# Designing a minibinder for a bacterial archease domain

The target is a bacterial archease domain-containing protein, and the sequence used may be just one domain of it. Its binding site combines a helical patch, an extended loop and the strand that follows that loop.

Target sequence: MRSPKRSGFRSIAHTADVGFKLYGETLADIFVQGAHALYGMMVDRRRLRALESRMVAVDAPDREALLIAWLNHLLYLFDTTGFLGKQIDILDLSDVNLGARMQGEKLDPERHDLKTGVKAATYHKLAVRQTQAGWEATVIFDL

Starting binder, 63 residues: SEEEARRRIELRKKIARAKAALKFLSERLKKAEKSGNKKFIRYFRSRMRYYEDQIRAAEEKLQ

Here is the predicted structure of the unmutated complex.
């Protein structure tokens, strides 16, 4: 007499890091493209409208930390207000300070679908460097 | 010490910021639950867990 023992497997959600190479002519372009990459993971950016404006400022000890602080602040802004940025204008930038005007809108469940949950921008393999062609960076998001 | 005082201030700021996020996220989660939007429910629960973990870690450091 054989005891039937069920065996099986089930898909589970698992953390998958998503990384981006960011590039541009200026350091400011890196911050703009980082924001575009973040919001593009969260929603279809083509569905975003530039309906309201917000001023954002962040500080950090160095350029790499500033990029991480910027991206995590944008996540925090979404988590506290629902704001999603469509257009980003960097107004002030140094290695340790950033000021930006963002134009966008709050999440509207009838017009926007949330895509990927982004937990945070991380220091893993983080790099920001100047090149002959301009600037580039690597950033990895924890999902 | 001055360094320790500064660190404690930063930890308390982190907790306050996380609590603000949790308040907003819980209201969004309630709306998503009413509408039955599974994707939004998963998203907001995940964000809330992130901030709950941040609070726990920061409170542990303040002890």
């Amino acid at each position: 007499m054989r005891s039937p023992k069920r065996s099986g497997f089930r898909s589970i959600a698992h953390t998958a890091d998503v990384g981006f190479k960011l590039y541009g002519e200026t350091l400011a372009d890196i911050f703009v493209q980082g924001a575009h990459a973040l919001y593009g993971m969260m929603v279809d950016r083509r569905r975003l409208r530039a309906l309201e404006s917000r001023m954002v400022a962040v500080d950090a000890p160095d350029r790499e930390a500033l990029l991480i602080a910027w991206l995590n602040h944008l996540l925090y802004l979404f988590d506290t207000t629902g704001f999603l940025g469509k257009q980003i204008d960097i107004l002030d930038l140094s290695d340790v300070n950033l000021g930006a005007r963002m134009q966008g809108e709050k999440l509207d469940p009838e017009r926007h679908d949330l895509k990927t949950g982004v937990k945070a921008a991380t220091y893993h393999k983080l790099a920001v460097r100047q090149t002959q062609a301009g600037w580039e960076a690597t950033v990895i998001f924890d999902l | 010490s001055e360094e320790e005082a500064r660190r404690r201030i930063e930890l308390r700021k982190k907790i306050a910021r996380a609590k603000a996020a949790l308040k907003f996220l819980s209201e969004r989660l309630k709306k998503a639950e009413k509408s039955g939007n599974k994707k939004f429910i998963r998203y907001f629960r995940s964000r809330m867990r992130y901030y709950e973990d941040q609070i726990r870690a920061a409170e542990e450091k303040l002890q």

Every structure here is computed, and every gain, loss or tie is an estimate rather than a measurement. Each design makes substitutions in the incumbent, the best binder so far, and is compared with it.

## Helix 2 along the target's loop and strand

Q: Binder Phe44, in helix 2, rests against target Leu114. What does p.Phe44Tyr do?

A: It is predicted to be harmful, so the incumbent stays. Tyr44 leaves Leu114 and only grazes target Leu107, while binder Tyr43 loses target Thr116. The added hydroxyl may sit poorly among these nonpolar side chains.

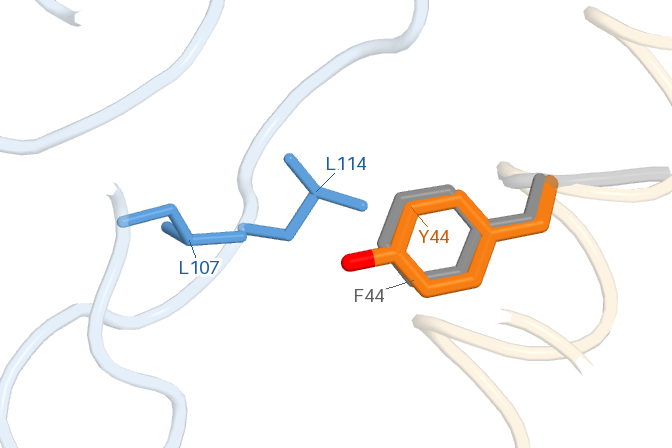
Close-up of p.Phe44Tyr with target Leu107 and Leu114, showing the old side chain in gray, the new one in orange and target residues in blue. The close-ups each come from a single predicted structure, whose polar contacts are dashed; only those that persist from model to model count as bonds in the text.

Q: Binder Tyr50 lies against target Lys119 and Ala120. How does p.Tyr50Glu fare?

A: The substitution is predicted to be very harmful and is dropped. Glu50 keeps Lys119 but loses Ala120, and binder Arg47 no longer nestles against Lys119. A complementary charge apparently cannot replace a broad aromatic surface.

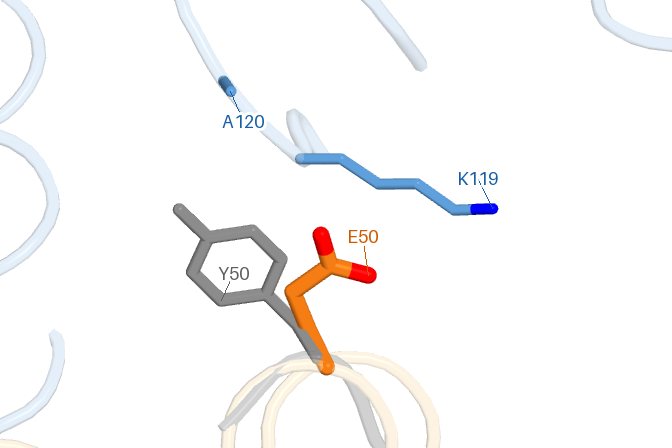
Close-up of p.Tyr50Glu with target Lys119 and Ala120.

## Where both helices meet the target

Q: Binder Ala20, in helix 1, brushes target Tyr76 and Thr80, and Phe44 contacts target Leu114. What follows from p.Ala20Trp + p.Phe44Ile?

A: The pair is predicted to be harmless, but a near tie leaves the incumbent in place. Trp20 still only brushes its neighbors, and Ile44 makes no lasting contact. Binder Lys39 gains a hydrogen bond to the target's Leu114 backbone, while binder Phe24 and Tyr43 lose target Gly82 and Thr116, respectively. Gains and losses may cancel, though neither substitution can be judged alone.

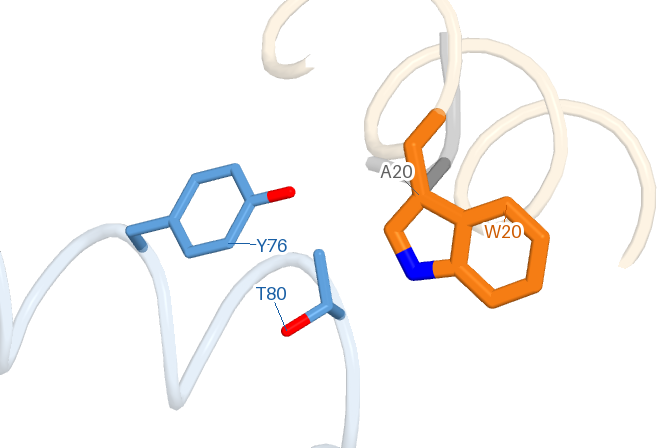
Close-up of p.Ala20Trp with target Tyr76 and Thr80.

Q: Binder Ala21, in helix 1, sits against target Asp79. What is the effect of p.Ala21Leu?

A: It is predicted to be severely harmful and is discarded. The binder can no longer be placed reliably on the target. Leucine probably needs more room than this close approach allows.

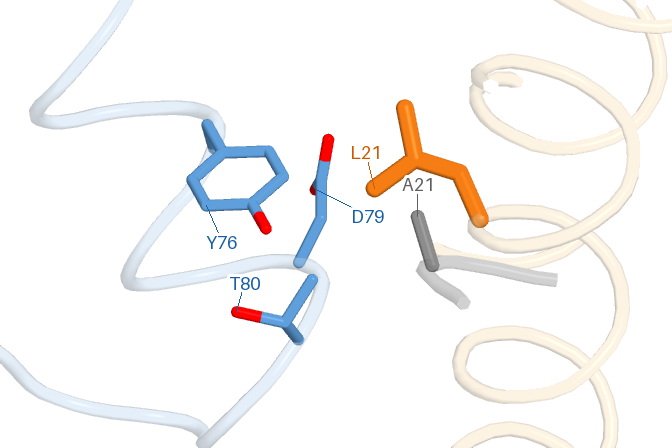
Close-up of p.Ala21Leu with target Tyr76, Asp79 and Thr80.

Q: One turn along, binder Leu25 also touches target Asp79. What about p.Leu25His?

A: This is predicted to be very harmful, and leucine stays. The modelled complex is too uncertain to show new contacts. A flat, polar ring may fit badly where an aliphatic side chain sat.

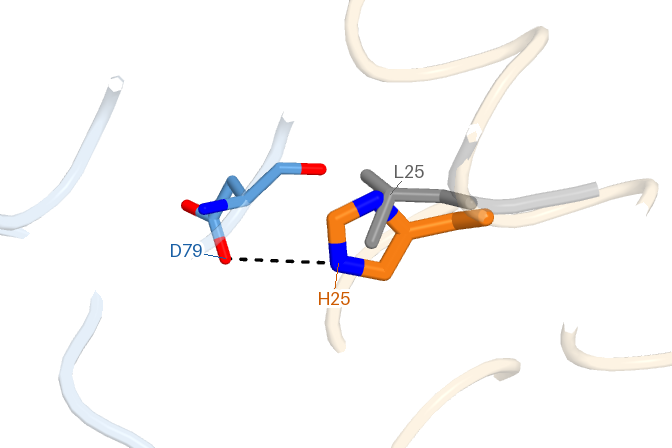
Close-up of p.Leu25His with target Asp79.

Q: Binder Tyr43, in helix 2, spans target Phe78, Leu114, Thr116 and Gly117. How does p.Tyr43Ser compare?

A: The change is predicted to be highly harmful and is rejected. No dependable binding arrangement emerges. Serine retains a hydroxyl but lacks the ring that probably bridges the target's helix and loop.

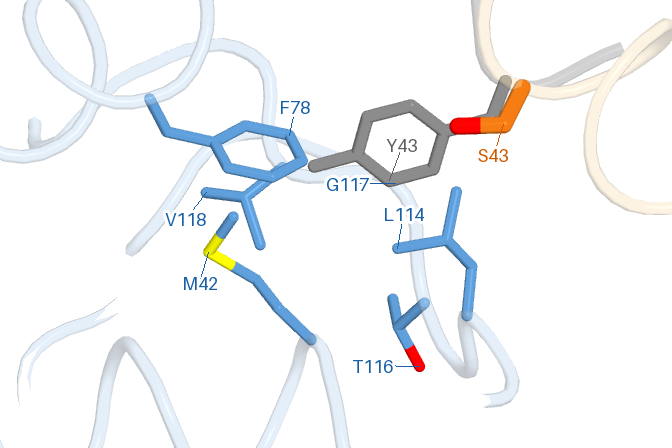
Close-up of p.Tyr43Ser with target Phe78, Leu114, Thr116 and Gly117.

Q: Binder Arg17, in helix 1, leans on target Tyr76 and hydrogen-bonds to it through its own backbone. What does p.Arg17Phe do?

A: It is predicted to be harmful, so arginine remains. Phe17 touches Tyr76 without the hydrogen bond. Binder Arg28 gains hydrogen bonds to the backbone of target Phe78 and Asp79, and binder Tyr43 gains one to Asp79. However, binder Phe24 loses target Asp79, Thr81 and Gly82. The helix may shift, giving up packing that the new bonds cannot repay.

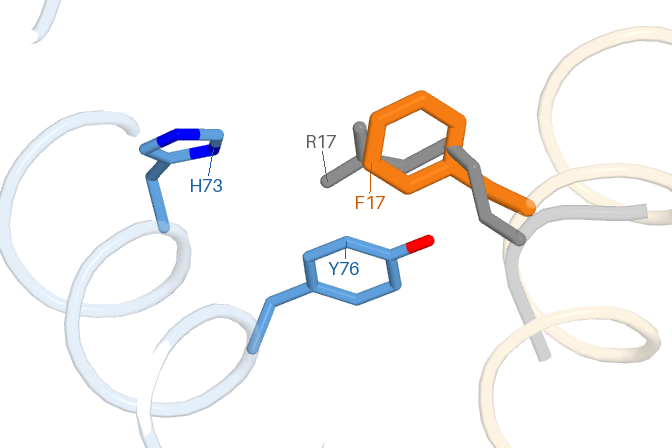
Close-up of p.Arg17Phe with target His73 and Tyr76.

Q: Binder Leu25 borders the acidic target residue Asp79. How does p.Leu25Lys fare?

A: Lysine is predicted to be very harmful and is not kept. The binder's position becomes uncertain, so no salt bridge can be claimed. Together with the histidine result, this suggests that the position needs nonpolar packing despite its charged neighbor.

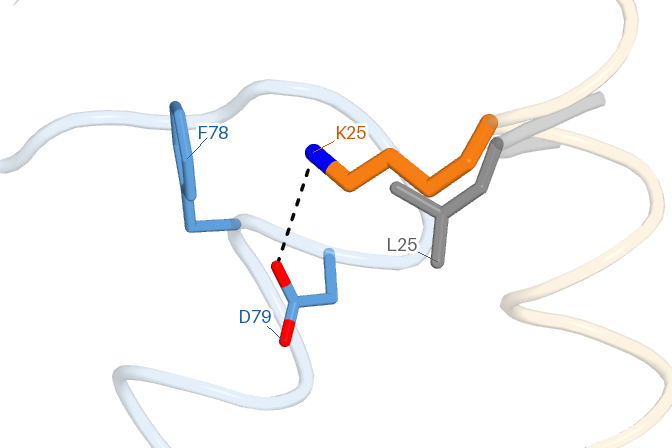
Close-up of p.Leu25Lys with target Phe78 and Asp79.

Q: Binder Arg47, in helix 2, forms a salt bridge with target Asp79, hydrogen-bonds to the backbone of target Val118 and Lys119, and lies against Lys119. What comes of p.Arg47Tyr?

A: It is predicted to be severely harmful, leaving the incumbent unchanged. The model finds no convincing fit. Tyrosine lacks arginine's positive charge and multiple hydrogen-bond donors, which probably tie the target's helix and strand to the binder.

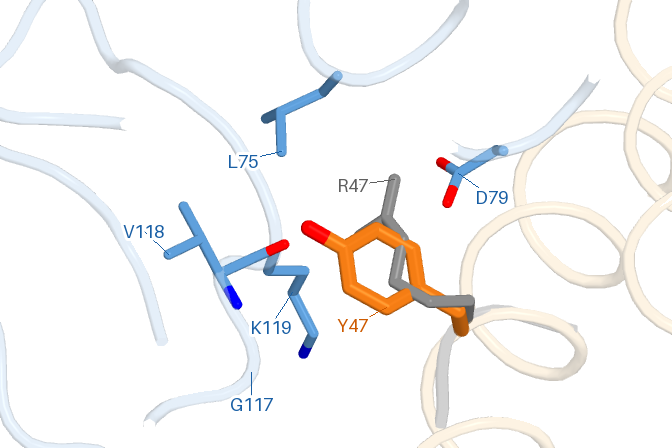
Close-up of p.Arg47Tyr, overlaid on the earlier design's pose, with target Asp79, Val118 and Lys119.

Q: Binder Arg17 contacts target Tyr76, while binder Tyr51 touches Tyr76 and Asp79 and hydrogen-bonds to the latter. What does p.Arg17Phe + p.Tyr51Phe do?

A: Together they are predicted to be very harmful, and both are dropped. No trustworthy complex results. Because p.Arg17Phe alone does less damage, losing the Tyr51 hydroxyl probably adds to the cost, at least in this pairing.

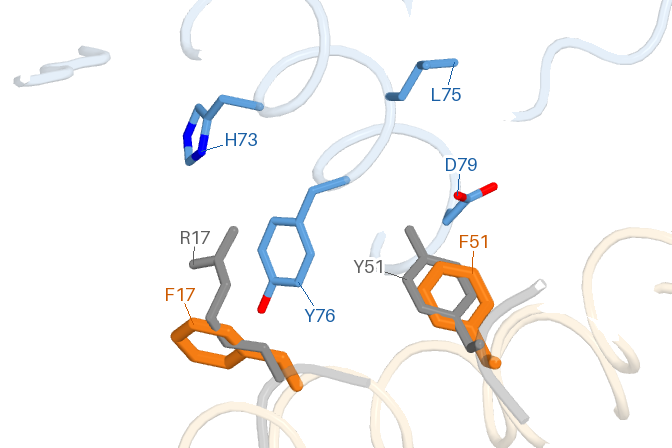
Close-up of p.Arg17Phe + p.Tyr51Phe with target His73, Tyr76 and Asp79.

## Beside the target's Leu114

Q: Binder Lys39, early in helix 2, makes only glancing contact with target Leu114. What is the effect of p.Lys39Gln?

A: It is predicted to be helpful, and this design becomes the incumbent. Gln39 settles against Leu114 and hydrogen-bonds to its backbone. A neutral amide may suit this loop better than a positive charge, especially with target Lys115 nearby.

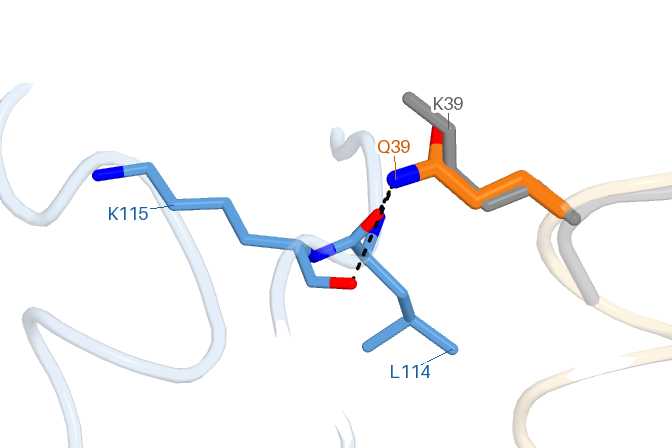
Close-up of p.Lys39Gln with target Leu114 and Lys115.

## Around the target's Asp79

Q: In the incumbent, binder Ala21 touches target Tyr76 and Asp79, and binder Arg47 links Asp79 to the backbone of target Val118 and Lys119. How does p.Ala21Phe + p.Arg47Ala fare?

A: The combination is predicted to be highly harmful and is discarded. The binder finds no well-defined position. Crowding at 21 and lost polar bonds at 47 are both plausible causes, and this design cannot separate them.

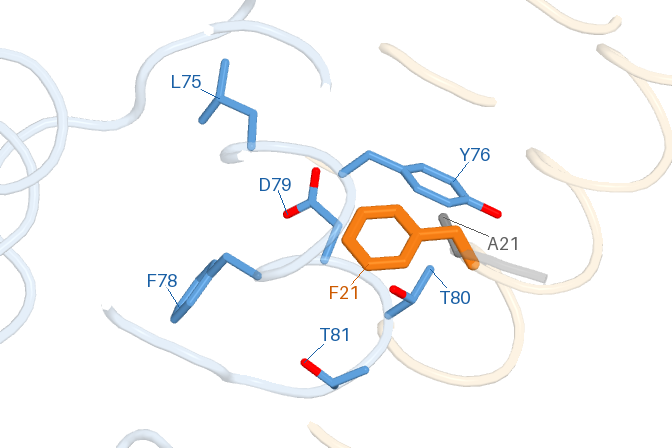
Close-up of p.Ala21Phe, overlaid on the earlier design's pose, with target Tyr76, Asp79 and Thr80.

Q: Binder Arg47 pairs with target Asp79 and the nearby backbone. What happens with p.Arg47Asp?

A: The charge reversal is predicted to be very harmful, so arginine stays. The placement is again unreliable. Aspartate cannot donate the same hydrogen bonds and would probably repel Asp79.

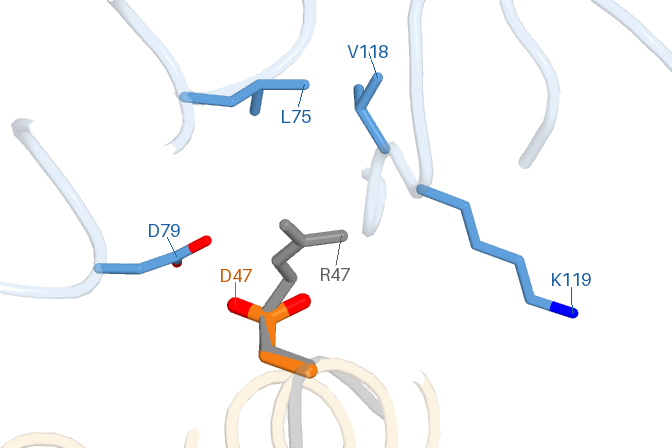
Close-up of p.Arg47Asp, overlaid on the earlier design's pose, with target Asp79, Val118 and Lys119.

Q: Binder Leu25 and Arg47 meet target Asp79 from different helices. What does p.Leu25His + p.Arg47Trp do?

A: This pair is predicted to be severely harmful and is rejected. Its contacts cannot be read with any certainty. Tryptophan cannot form the salt bridge, but His25 is already very damaging alone, so the share due to Trp47 is unknown.

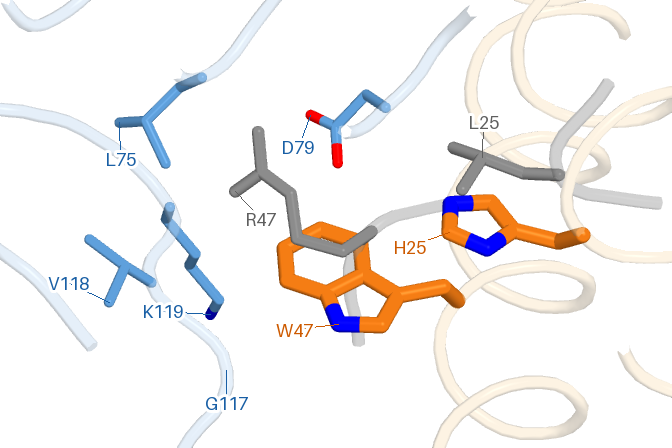
Close-up of p.Leu25His + p.Arg47Trp with target Asp79, Val118 and Lys119.

## The flanks of the interface

Q: Binder Phe40 lies against target Leu107, Pro109, Asp113 and Leu114. How does p.Phe40His compare?

A: Histidine is predicted to be helpful and joins Gln39 in the new incumbent. His40 keeps Leu107, Pro109 and Leu114 and adds a hydrogen bond to the backbone of target His112. Binder Phe44 gains target Phe78, although Gln39 loses its hold on Leu114. The likely advantage is a ring that both packs and hydrogen-bonds.

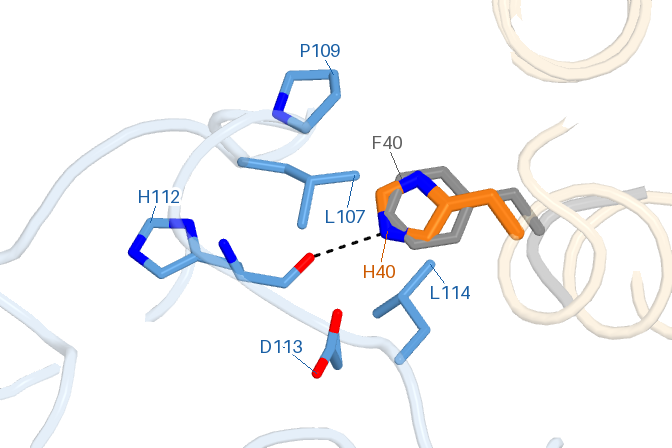
Close-up of p.Phe40His with target Leu107, Pro109, His112, Asp113 and Leu114.

Q: Binder Ala20 skims target Tyr76 and Thr80, and binder Tyr50 rests on target Lys119. What follows from p.Ala20Ile + p.Tyr50Trp?

A: The pair is predicted to be helpful, and both substitutions enter the incumbent. Ile20 makes firm contact with Thr80, and Trp50 stays against Lys119. Better filling at 20, a broader ring at 50, or both could explain the gain.

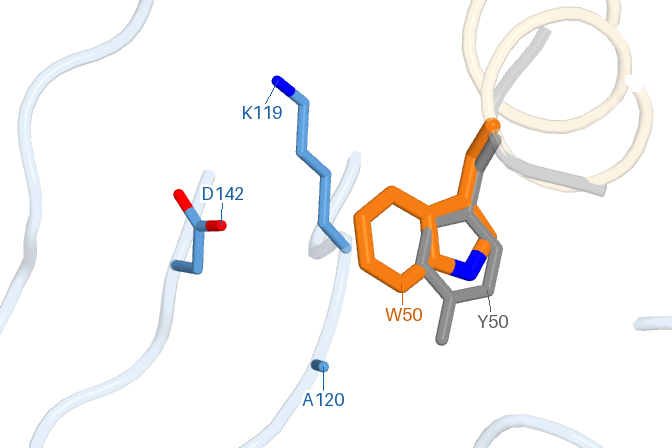
Close-up of p.Tyr50Trp with target Lys119, Ala120 and Asp142.

## The whole interface

The best design carries p.Ala20Ile + p.Lys39Gln + p.Phe40His + p.Tyr50Trp. It is predicted to be far better than the start, and its interface is modelled with confidence.

Final sequence: SEEEARRRIELRKKIARAKIALKFLSERLKKAEKSGNKQHIRYFRSRMRWYEDQIRAAEEKLQ

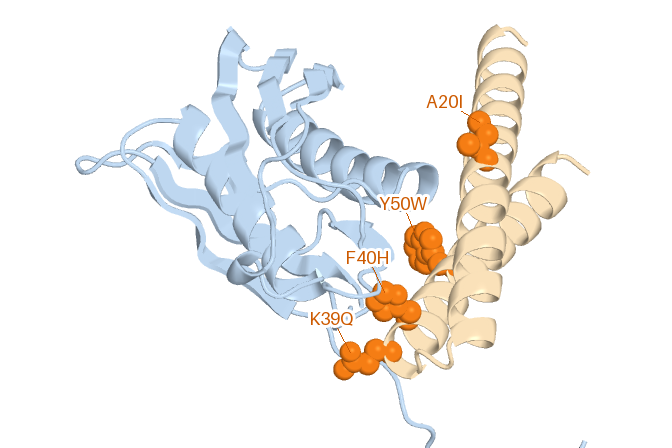
The whole final complex, with the target pale blue, the binder pale orange and side chains that differ from the start shown as orange spheres.

The predictions favor a conserved center around target Asp79: binder Arg47 for the salt bridge and backbone bonds, Tyr51 for its hydroxyl, a small Ala21 and a nonpolar Leu25. They also favor the ring of binder Tyr43 between target Phe78 and the loop, and Arg17 beside target Tyr76. Binder Phe24, never substituted, covers target Asp79 through Gly82.

On the flanks, they favor binder His40, which bonds to the loop backbone, and the neutral Gln39, which ends up against target Asp113. Binder Ile20 on target Thr80 and the aromatic Trp50 on target Lys119 are supported as a pair.

In the binder, the predictions argue against replacing Arg47, enlarging Ala21, putting polar side chains at 25, removing the rings at 43 or 50, and introducing phenylalanine at 17 or tyrosine at 44.